The starting design was an antibody Fv whose heavy chain lay across a strand and a neighbouring helix of a DUF6968 domain-containing protein from Lysobacter.

Target sequence: MWLAERRLRRVAADGSVATVRVRIGQPRTHRDDCVCAVELDSGSGPASRHEIHGVDAWQAIVLAMGFARAMLQAQLRQGHRLLWPDDDEPYALDDLFPSAK

Starting design: VH: QVQLVQSGAEVKKPGASVKVSCKGSSYYNALLNIHWVRQAPGQRLEWIGEIRLLEDEAYYNQKFKGRVTLTVDISASTAYMELSSLRSEDTAVYYCARPKISKRKLNDLDVWGQGTLVTVSS VL: DVVMTQSPLSLPVTPGEPASISCRSSQSLVDSNGDNYLNWYLQKPGQSPQLLIYGGSNRHSGVPDRFSGSGSGTDFTLKISRVEAEDVGVYYCMQSFNNISTFGQGTKVEIK

This is the structural model for those sequences.
Amino acid sequence: MWLAERRLRRVAADGSVATVRVRIGQPRTHRDDCVCAVELDSGSGPASRHEIHGVDAWQAIVLAMGFARAMLQAQLRQGHRLLWPDDDEPYALDDLFPSAK
Amino acid sequence: QVQLVQSGAEVKKPGASVKVSCKGSSYYNALLNIHWVRQAPGQRLEWIGEIRLLEDEAYYNQKFKGRVTLTVDISASTAYMELSSLRSEDTAVYYCARPKISKRKLNDLDVWGQGTLVTVSS
Amino acid sequence: DVVMTQSPLSLPVTPGEPASISCRSSQSLVDSNGDNYLNWYLQKPGQSPQLLIYGGSNRHSGVPDRFSGSGSGTDFTLKISRVEAEDVGVYYCMQSFNNISTFGQGTKVEIK
């Protein structure tokens, strides 16, 4: 069901830590278009799930990846730090997603 | 079925601010591109601006630059338009709308919210 | 700033007659691929606007074929081959070239 997952360690300004999982679903046909699910799960409370439509599977995946980036960006704007799960190296959002321009 | 549901009518005094919400379904791309349009009583439609979530950009009609702010709260599946320093001429129905999903970005707004009446009076 | 000019601003019609609405842009709305960034909307009394025509000439899903759009660049026309009572309302053209959108003044179509 899930095509890919990215696991991160999120550190809030108060120092609290959570594991965050961002998942991209396998694209599926839906009527006249394609749908790709995007999910952010922080382990506390319900996961944030969205279904992203595109004209075909390619566009649905591209838009879903963009939405995943937007969800992670929102975490940074709340004052959270995002780290790789295995060490304290910051998760470099711009290095790991294509430039918006 | 795709829907945009807006917050209820508001009455404000001159100088105040108003924040209108526009909630999209979680099964829908409404949050990716949201346009805001207003219509004063008996007047033409007037484009206010657009927020582009993936590009992290907003575009504004110059008439409103400095007084309007467009935002999206992804976790709430809700877009917001905030208009500050309200005047009586800001009395209008405010709409949110989204463009069709398509190969070309023509900004053909095919889904509209029901509208939110904002009344600015002393 | 792009200026959009509609004519006429008021269009009383008898049911069954054709109607024609002009929209002129101060700047060209066609890109290098030949796509026109001009859309037409109808706002029926008491309703939100609804999309009729996109890209100058393409009917939106569910729009009757008595509606047609034509033109390119700066001059665009919306035609209703035979006006019906349900067609009353205000018609708007909207340009969306270069990230800023602009509506025309509107054309009020009413039964005389």
């Amino acid at each position: 069901m899930w095509l890919a997952e990215r696991r991160l360690r999120r550190v809030a300004a108060d120092g609290s830590v959570a594991t965050v999982r961002v998942r991209i679903g396998q694209p599926r046909t839906h009527r006249d278009d394609c749908v790709c699910a995007v999910e952010l799960d922080s382990g506390s409370g319900p996961a944030s799930r969205h279904e992203i439509h595109g004209v075909d599977a390619w566009q649905a995946i591209v838009l879903a990846m963009g939405f995943a980036r937007a969800m992670l960006q929102a975490q940074l704007r709340q004052g959270h730090r995002l780290l790789w799960p295995d060490d304290d190296e910051p998760y470099a959002l711009d290095d790991l997603f294509p430039s918006a321009k | 079925q795709v829907q945009l549901v807006q917050s209820g009518a508001e009455v404000k005094k001159p100088g105040a601010s108003v924040k209108v919400s526009c909630k999209g379904s979680s099964y829908y791309n409404a949050l990716l591109n949201i346009h805001w349009v207003r219509q004063a009583p008996g007047q033409r439609l007037e484009w206010i601006g657009e927020i582009r979530l993936l590009e992290d950009e907003a575009y504004y009609n110059q008439k409103f630059k400095g007084r309007v702010t467009l935002t999206v709260d992804i976790s709430a599946s809700t877009a917001y338009m905030e208009l500050s320093s309200l005047r009586s001429e800001d009395t209008a129905v405010y709409y949110c709308a989204r463009p069709k999903i398509s190969k070309r970005k023509l900004n053909d707004l095919d889904v509209w919210g029901q509208g939110t009446l904002v009344t600015v009076s002393s | 700033d792009v200026v959009m000019t509609q004519s006429p601003l008021s269009l009383p019609v008898t049911p069954g007659e054709p109607a024609s609405i002009s929209c002129r842009s101060s700047q060209s709305l066609v890109d290098s691929n030949g796509d026109n960034y001009l859309n037409w909307y109808l706002q029926k009394p008491g309703q939100s606007p609804q999309l009729l025509i996109y890209g100058g000439s393409n009917r939106h899903s569910g729009v009757p074929d008595r509606f047609s759009g034509s033109g390119s660049g700066t001059d665009f026309t919306l035609k209703i081959s035979r006006v019906e009572a349900e067609d009353v309302g205000v018609y708007y053209c909207m340009q969306s070239f270069n990230n800023i959108s602009t509506f025309g003044q509107g054309t009020k179509v009413e039964i005389k």

All structures and binding effects described here were computed, not measured. Binder residues carry the prefix H: (heavy) or L: (light) and are numbered sequentially along each chain; target residues have no prefix.

Along the strand, CDR-H1 placed H:Tyr27 against Glu51 and H:Asn29 against Ile52 and His53, while H:Ile101 and H:Lys103 of CDR-H3 covered His53 to Val55. The largely hydrophobic helix face, comprising Leu63, Gly66, Phe67, Ala70 and Met71, met H:Leu32, the CDR-H2 residues H:Leu53 and H:Leu54, and the framework residue H:Ile74. H:Asp56 formed a salt bridge with Arg77.

## Mutant 1: H:K103R

The first swap, H:K103R, replaced the lysine resting on Val55. The resulting binder was predicted to grip the target more firmly than the start, and it became the working design. Arginine kept the same partner and charge, so the contacts did not explain the gain.

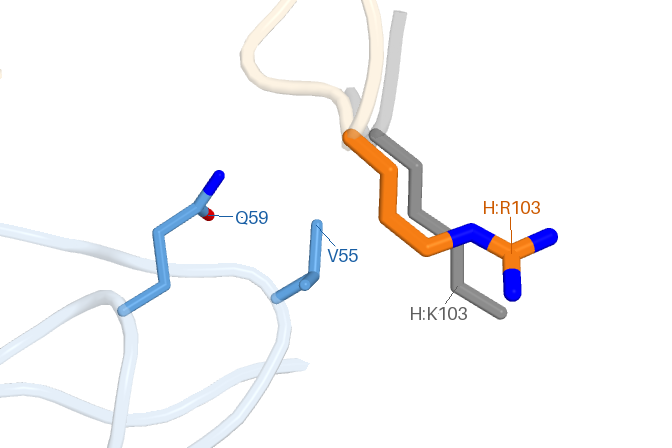
H:K103R beside Val55 and Gln59, with the old side chain gray, the new one orange and target residues blue. The close-ups each come from a single predicted structure, whose polar contacts are dashed; the description keeps to bonds found in a majority of the models.

## Mutant 2: H:I101W

H:I101W put tryptophan where isoleucine had lain against His53 and Gly54. In the predictions this seemed to hurt badly, and it was dropped. No reliable binding arrangement emerged, perhaps because the indole was too bulky to sit so near the target backbone.

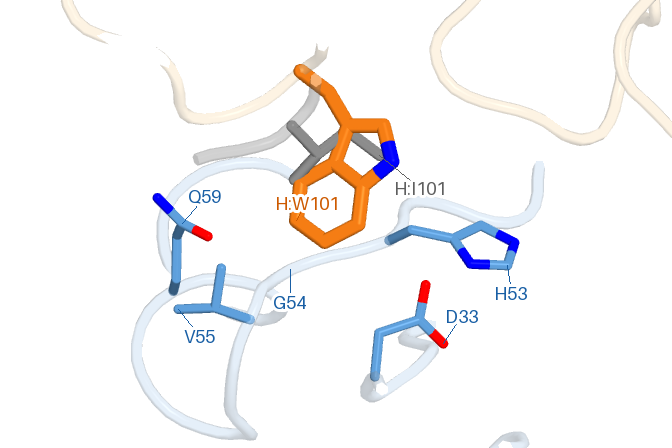
H:I101W with Asp33, His53, Gly54, Val55 and Gln59.

## Mutant 3: H:Y28G

H:Y28G removed a CDR-H1 ring that had leaned on His53. As modelled, the swap likely favored complex formation, and it was carried forward. The glycine backbone hydrogen-bonded to that of Glu51, while H:Tyr27 gained contact with His53 and H:Leu31 with Phe67. Glycine's small size and conformational freedom probably let the loop settle along the strand.

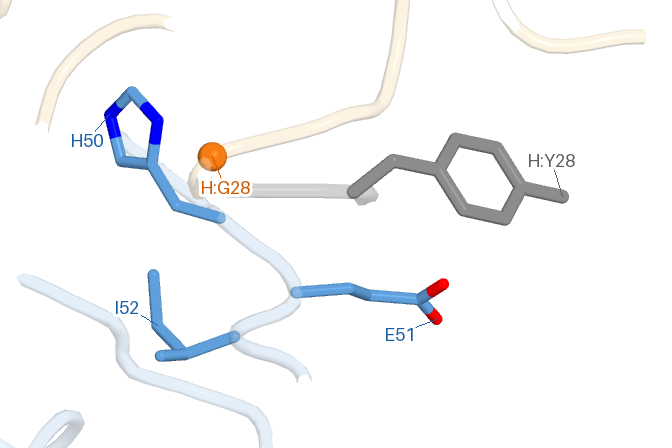
H:Y28G near His50, Glu51 and Ile52, with the old binder overlaid on the new pose.

## Mutant 4: H:D56G, H:I101L, H:R103K

These swaps altered the aspartate paired with Arg77, the isoleucine on His53 and Gly54, and the arginine on Val55. The mutant was expected to hold the target less firmly than the working design. H:Leu101 additionally reached Asp33 and Val55, but the salt bridge disappeared. That loss and the return to lysine were both plausible costs.

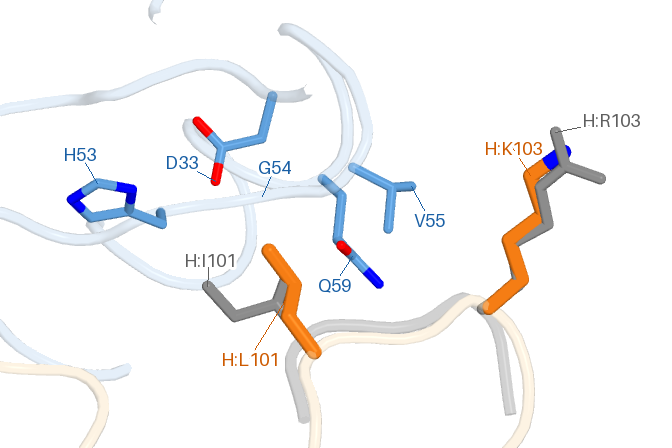
H:I101L and H:R103K with Asp33, His53, Gly54, Val55 and Gln59.

## Mutant 5: H:G28E, H:L31R, H:L32M

Within CDR-H1, this mutant replaced the glycine bonded to Glu51 and both leucines touching Phe67. The combination appeared to harm predicted binding severely. The complex could not be modelled with confidence. Placing charges near a hydrophobic patch may have been costly, although no single swap could be blamed.

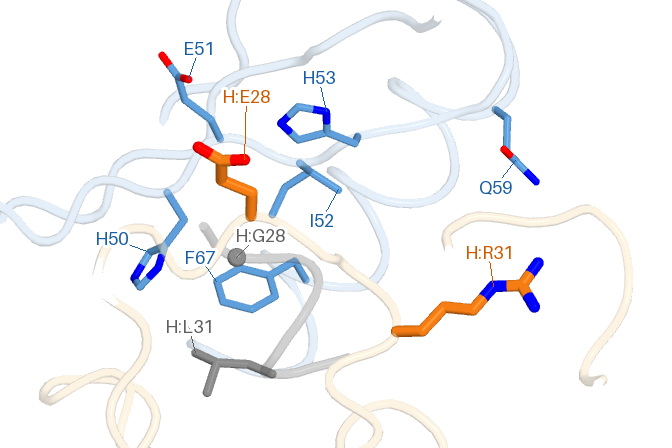
H:G28E and H:L31R with His50 to His53, Gln59 and Phe67.

## Mutant 6: H:N29D

H:N29D introduced a charge where asparagine had contacted Ile52 and His53 and hydrogen-bonded to the latter's backbone. By computation, it likely left complex formation about unchanged, and asparagine was retained. Aspartate only grazed Glu51 and His53, while H:Tyr27 left His53 and H:Leu31 left Phe67. The contacts did not explain why these losses were tolerated.

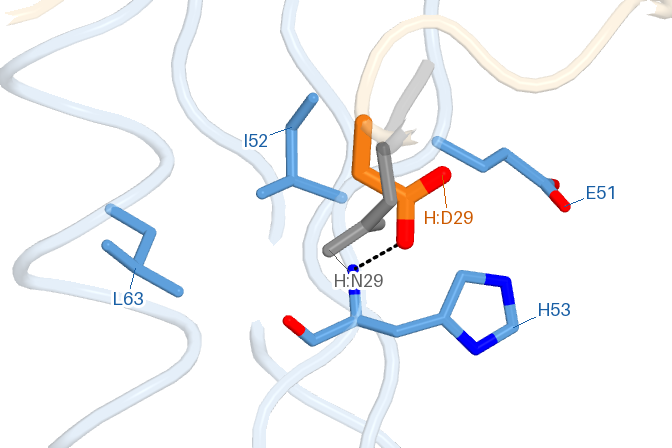
H:N29D with Glu51, Ile52, His53 and Leu63.

## Mutant 7: H:G28R, H:L31Y, H:R103L

Here the swaps fell on the glycine bonded to Glu51, a leucine on Phe67 and the arginine on Val55. They yielded a binder with a far weaker predicted grip than the working design. H:Leu103 still met Val55, but H:Arg28 merely brushed His30, Glu51 and His53, and H:Tyr31 found no stable partner. H:Tyr27 and H:Asn29 also lost packing, suggesting that the larger residues had displaced CDR-H1.

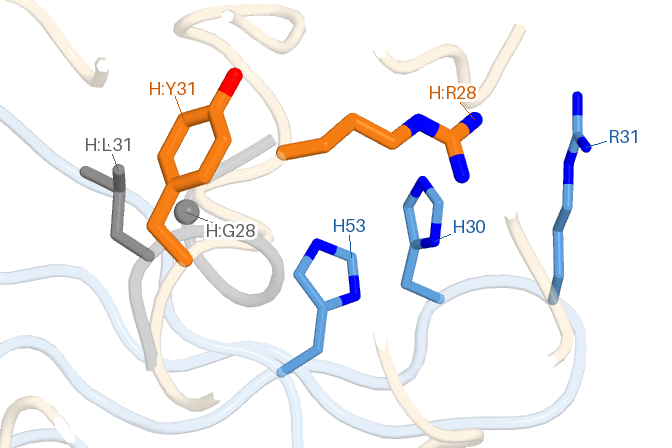
H:G28R and H:L31Y near His30, Arg31 and His53, with the old binder overlaid on the new pose.

## Mutant 8: H:D110E, L:H60D, L:F97L

These swaps lay in CDR-H3, CDR-L2 and CDR-L3, respectively, at positions without lasting target contact. Together they seemed to help modelled binding, and all three entered the working design. The new residues did not engage the target either. Elsewhere, H:Ile74 gained His50, while H:Asn29 lost its packing on Ile52 and H:Leu32 on Phe67. An indirect effect on loop position was possible, but the contacts offered no clear cause.

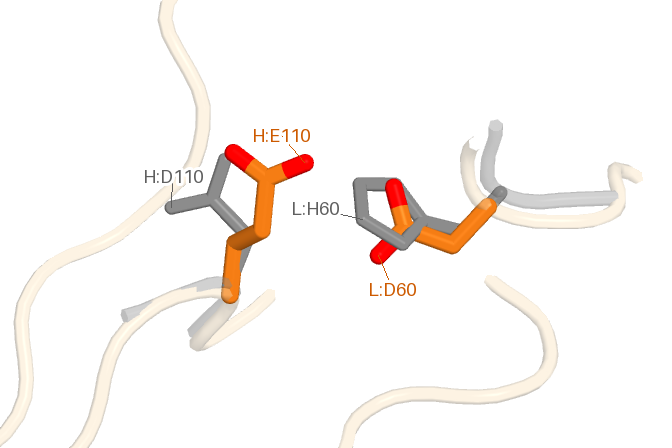
H:D110E and L:H60D, with no target residue near enough to be drawn.

## Mutant 9: H:I101W

H:I101W recurred in the updated working design, where isoleucine covered His53, Gly54 and Val55. In the model it likely disfavored complex formation. Tryptophan packed against Leu63 instead, and H:Leu32 regained Phe67. The large ring apparently did not fit the site that isoleucine had occupied.

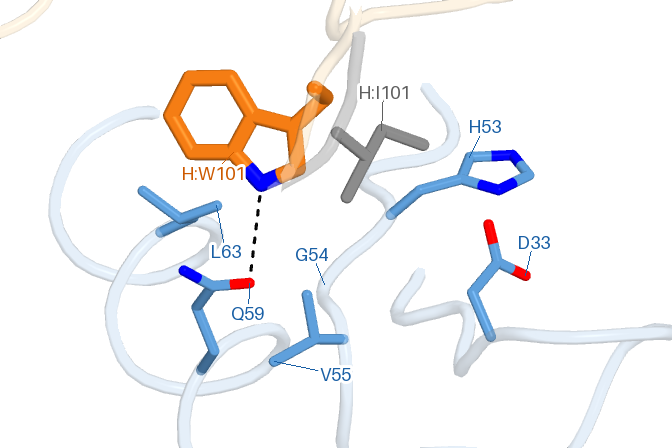
H:I101W with Asp33, His53 to Val55, Gln59 and Leu63.

## Mutant 10: H:G28S, H:E57K, H:I101L

This mutant changed the glycine bonded to Glu51, a CDR-H2 glutamate with no regular partner, and the isoleucine spanning His53 to Val55. Its computed hold was less firm than that of the working design. H:Leu101 kept those contacts and added Asp33, H:Lys57 stayed free, and H:Ser28 only skimmed Glu51. The lost backbone bond was one possible cause, and leucine's different branching another.

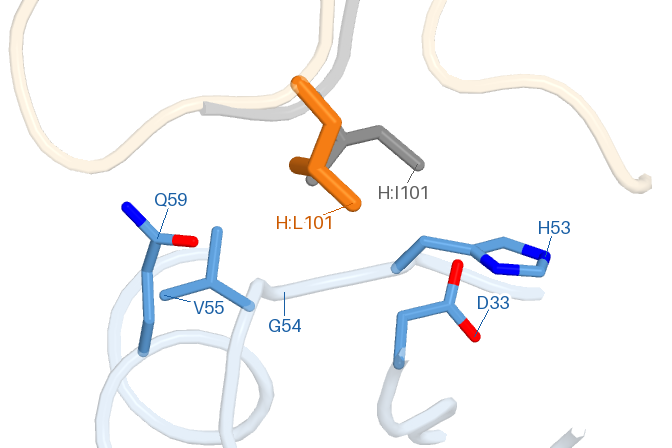
H:I101L with Asp33, His53, Gly54, Val55 and Gln59.

## Mutant 11: H:L31D

H:L31D exchanged the leucine on Phe67 for an acid. The change seemed to hurt predicted binding. Aspartate made no persistent contact, and the loop rearranged: H:Ala30 took up Phe67 and a backbone bond to Glu51, while H:Ser26 lost its own bond to Glu51 and H:Tyr27 left His53. A carboxylate, being costly to strip of water, was presumably a poor partner for the phenyl ring.

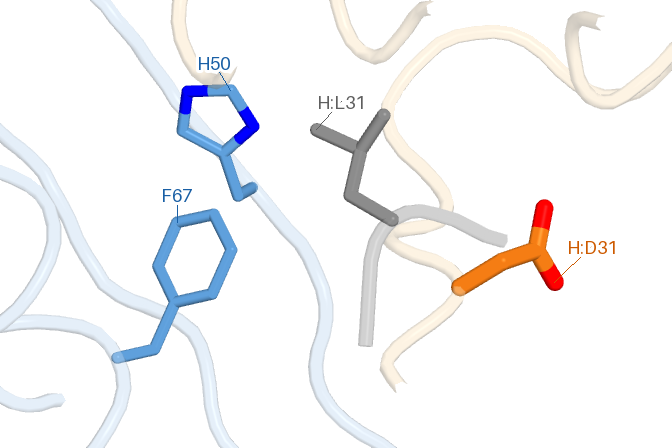
H:L31D with His50 and Phe67.

## Mutant 12: H:L54F

H:L54F enlarged the CDR-H2 leucine lying over Leu63 and Gly66. The calculations suggested that it disfavored complex formation. Phenylalanine kept both partners and added Phe67, which H:Leu32 also regained, so lost contact was not the explanation. The rigid ring may have fitted the helix surface at Gly66 less comfortably than leucine.

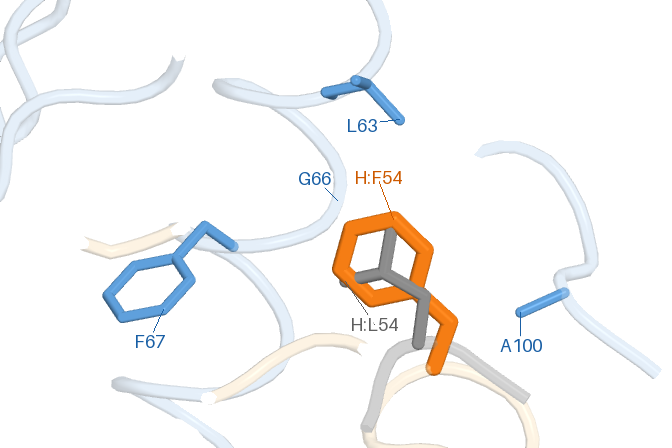
H:L54F with Leu63, Gly66, Phe67 and Ala100.

## Mutant 13: H:S26G, H:G28H, H:D56E

Both residues bonded to the Glu51 backbone were swapped here, along with the aspartate facing Arg77. The binder was predicted to grip less firmly than the working design. H:Glu56 preserved the salt bridge, but both backbone bonds vanished and H:His28 scarcely reached His53. H:Asn29 moved its hydrogen bond from His53 to Arg49, suggesting that the loop had slipped into a poorer alignment with the strand.

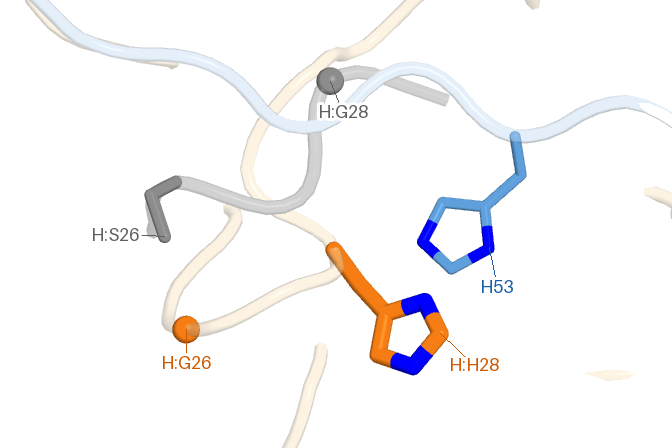
H:G28H and H:S26G near His53, with the old binder overlaid on the new pose.

## Mutant 14: H:G28L, H:N29T, H:R103F

Before these swaps, the glycine had bonded to Glu51, the asparagine to His53, and the arginine had rested on Val55. The changes appeared to hurt computed binding greatly. H:Thr29 kept the hydrogen bond, and H:Phe103 touched Val55 and the target's Asp56. H:Leu28 traded the Glu51 bond for packing on His50 and Phe67, while H:Ile74 lost His50 and H:Leu53 lost Ala70. The new leucine may have crowded these neighbours, though its effect was not isolated.

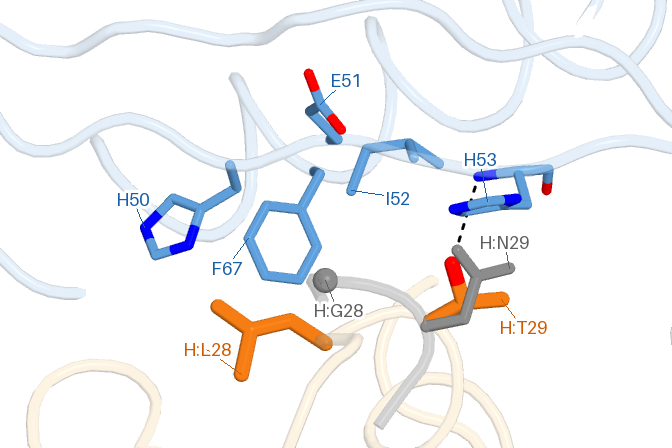
H:G28L and H:N29T with His50 to His53 and Phe67.

## Mutant 15: H:G28V

H:G28V, made alone, added a branched side chain to the glycine bonded to Glu51. As modelled, it likely disfavored complex formation. Valine kept that bond and packed against His50, Ile52 and Phe67, but H:Ser26 lost Glu51 and H:Ile74 lost His50. Making room for a side chain here apparently cost more than its packing returned.

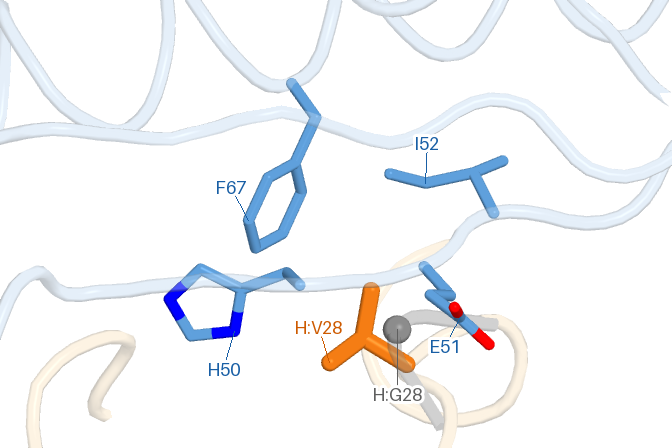
H:G28V with His50, Glu51, Ile52 and Phe67.

## Mutant 16: H:L32I

H:L32I reshaped a leucine that by then only lightly touched Ile52, Leu63 and Phe67. The mutant was expected to grip about as firmly as the working design and was not adopted. Isoleucine settled against Ile52 and Phe67, and H:Leu54 also reached Phe67. Either aliphatic isomer seemed adequate here.

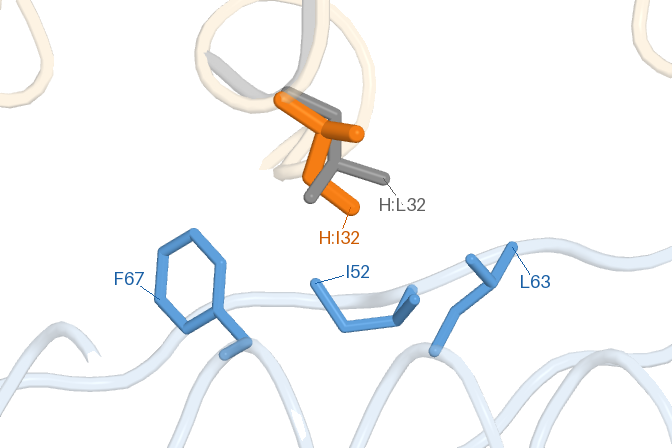
H:L32I with Ile52, Leu63 and Phe67.

## Mutant 17: H:S26G, H:I101V, H:K105D

These swaps affected the serine bonded to Glu51, the isoleucine over His53 to Val55, and a CDR-H3 lysine without a steady partner. They seemed to do little to predicted binding and were not kept. H:Gly26 and H:Val101 preserved the earlier contacts and H:Asp105 remained free, although H:Leu54 lost Leu63. The tolerance was plausible, since a backbone bond needs no side chain and valine shares isoleucine's β-branching.

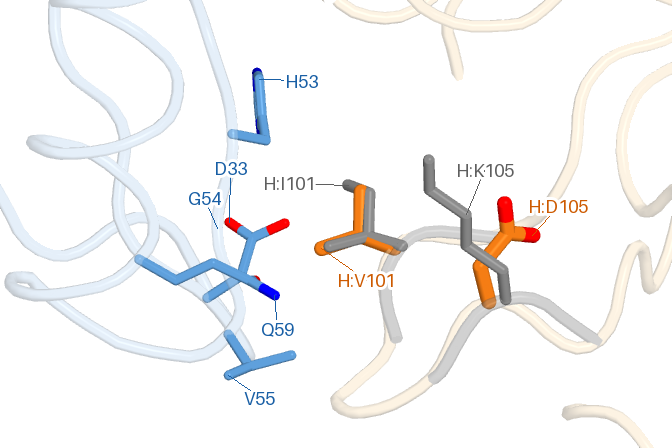
H:I101V and H:K105D with Asp33, His53 to Val55 and Gln59.

## Mutant 18: H:Y27M, H:N29G, H:S102G

This mutant replaced the tyrosine and asparagine holding His53 and a CDR-H3 serine whose backbone bonded to Gln59. The combination was predicted to disfavor complex formation. H:Gly102 kept its bond, but H:Met27 moved to His50 and H:Gly29 made only glancing contacts. Both backbone bonds to Glu51 were lost, as was the packing of H:Leu31 on Phe67, so the side chains on His53 may together have helped position the loop.

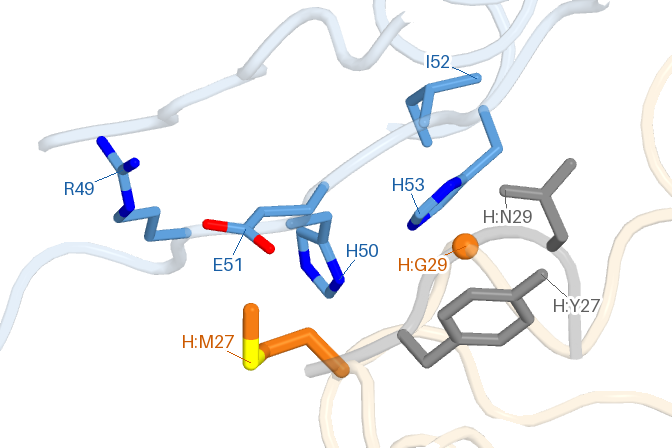
H:N29G and H:Y27M with the strand from Arg49 to His53.

## The final design and its interface

The best design of the series was mutant 8, which carried H:Y28G, H:K103R, H:D110E, L:H60D and L:F97L. Its predicted binding was far better than that of the start, and its interface was modelled with confidence.

Final design: VH: QVQLVQSGAEVKKPGASVKVSCKGSSYGNALLNIHWVRQAPGQRLEWIGEIRLLEDEAYYNQKFKGRVTLTVDISASTAYMELSSLRSEDTAVYYCARPKISRRKLNDLEVWGQGTLVTVSS VL: DVVMTQSPLSLPVTPGEPASISCRSSQSLVDSNGDNYLNWYLQKPGQSPQLLIYGGSNRDSGVPDRFSGSGSGTDFTLKISRVEAEDVGVYYCMQSLNNISTFGQGTKVEIK

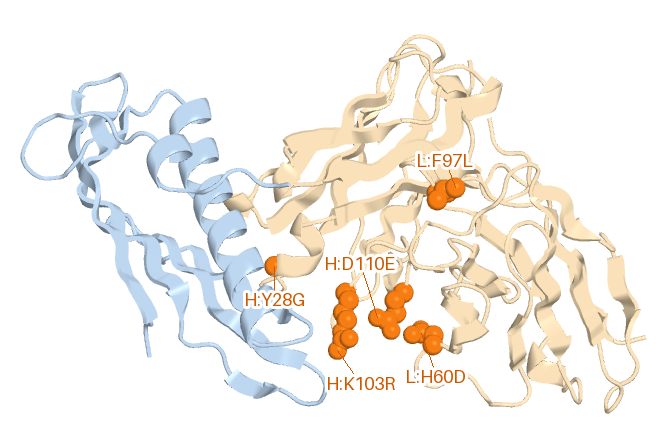
The final complex, with the target pale blue, the binder pale orange and side chains differing from the start as orange spheres.

Along the strand, the predictions favored a close backbone fit, with H:Ser26 and H:Gly28 bonded to Glu51 and with H:Tyr27 and H:Asn29 on His53, although aspartate was tolerated in place of H:Asn29. H:Gly28 outperformed tyrosine and valine in single swaps, and every combination that replaced it fared worse.

On the helix, they favored aliphatic side chains: H:Leu31 on Phe67, H:Leu54 on Leu63 and Gly66, and either H:Leu32 or H:Ile32 alongside. H:Leu53, H:Ile74 and the salt bridge from H:Asp56 to Arg77 completed this surface, though none was varied alone. In CDR-H3, they favored a compact β-branched residue such as H:Ile101 over His53 to Val55, and H:Arg103 rather than lysine on Val55, with the H:Ser102 backbone bonded to Gln59.

The changes to avoid, by the same predictions, were a side chain in place of H:Gly28, an acid in place of H:Leu31, and a bulky aromatic ring in place of H:Leu54 or H:Ile101, even where the larger residue made additional contacts.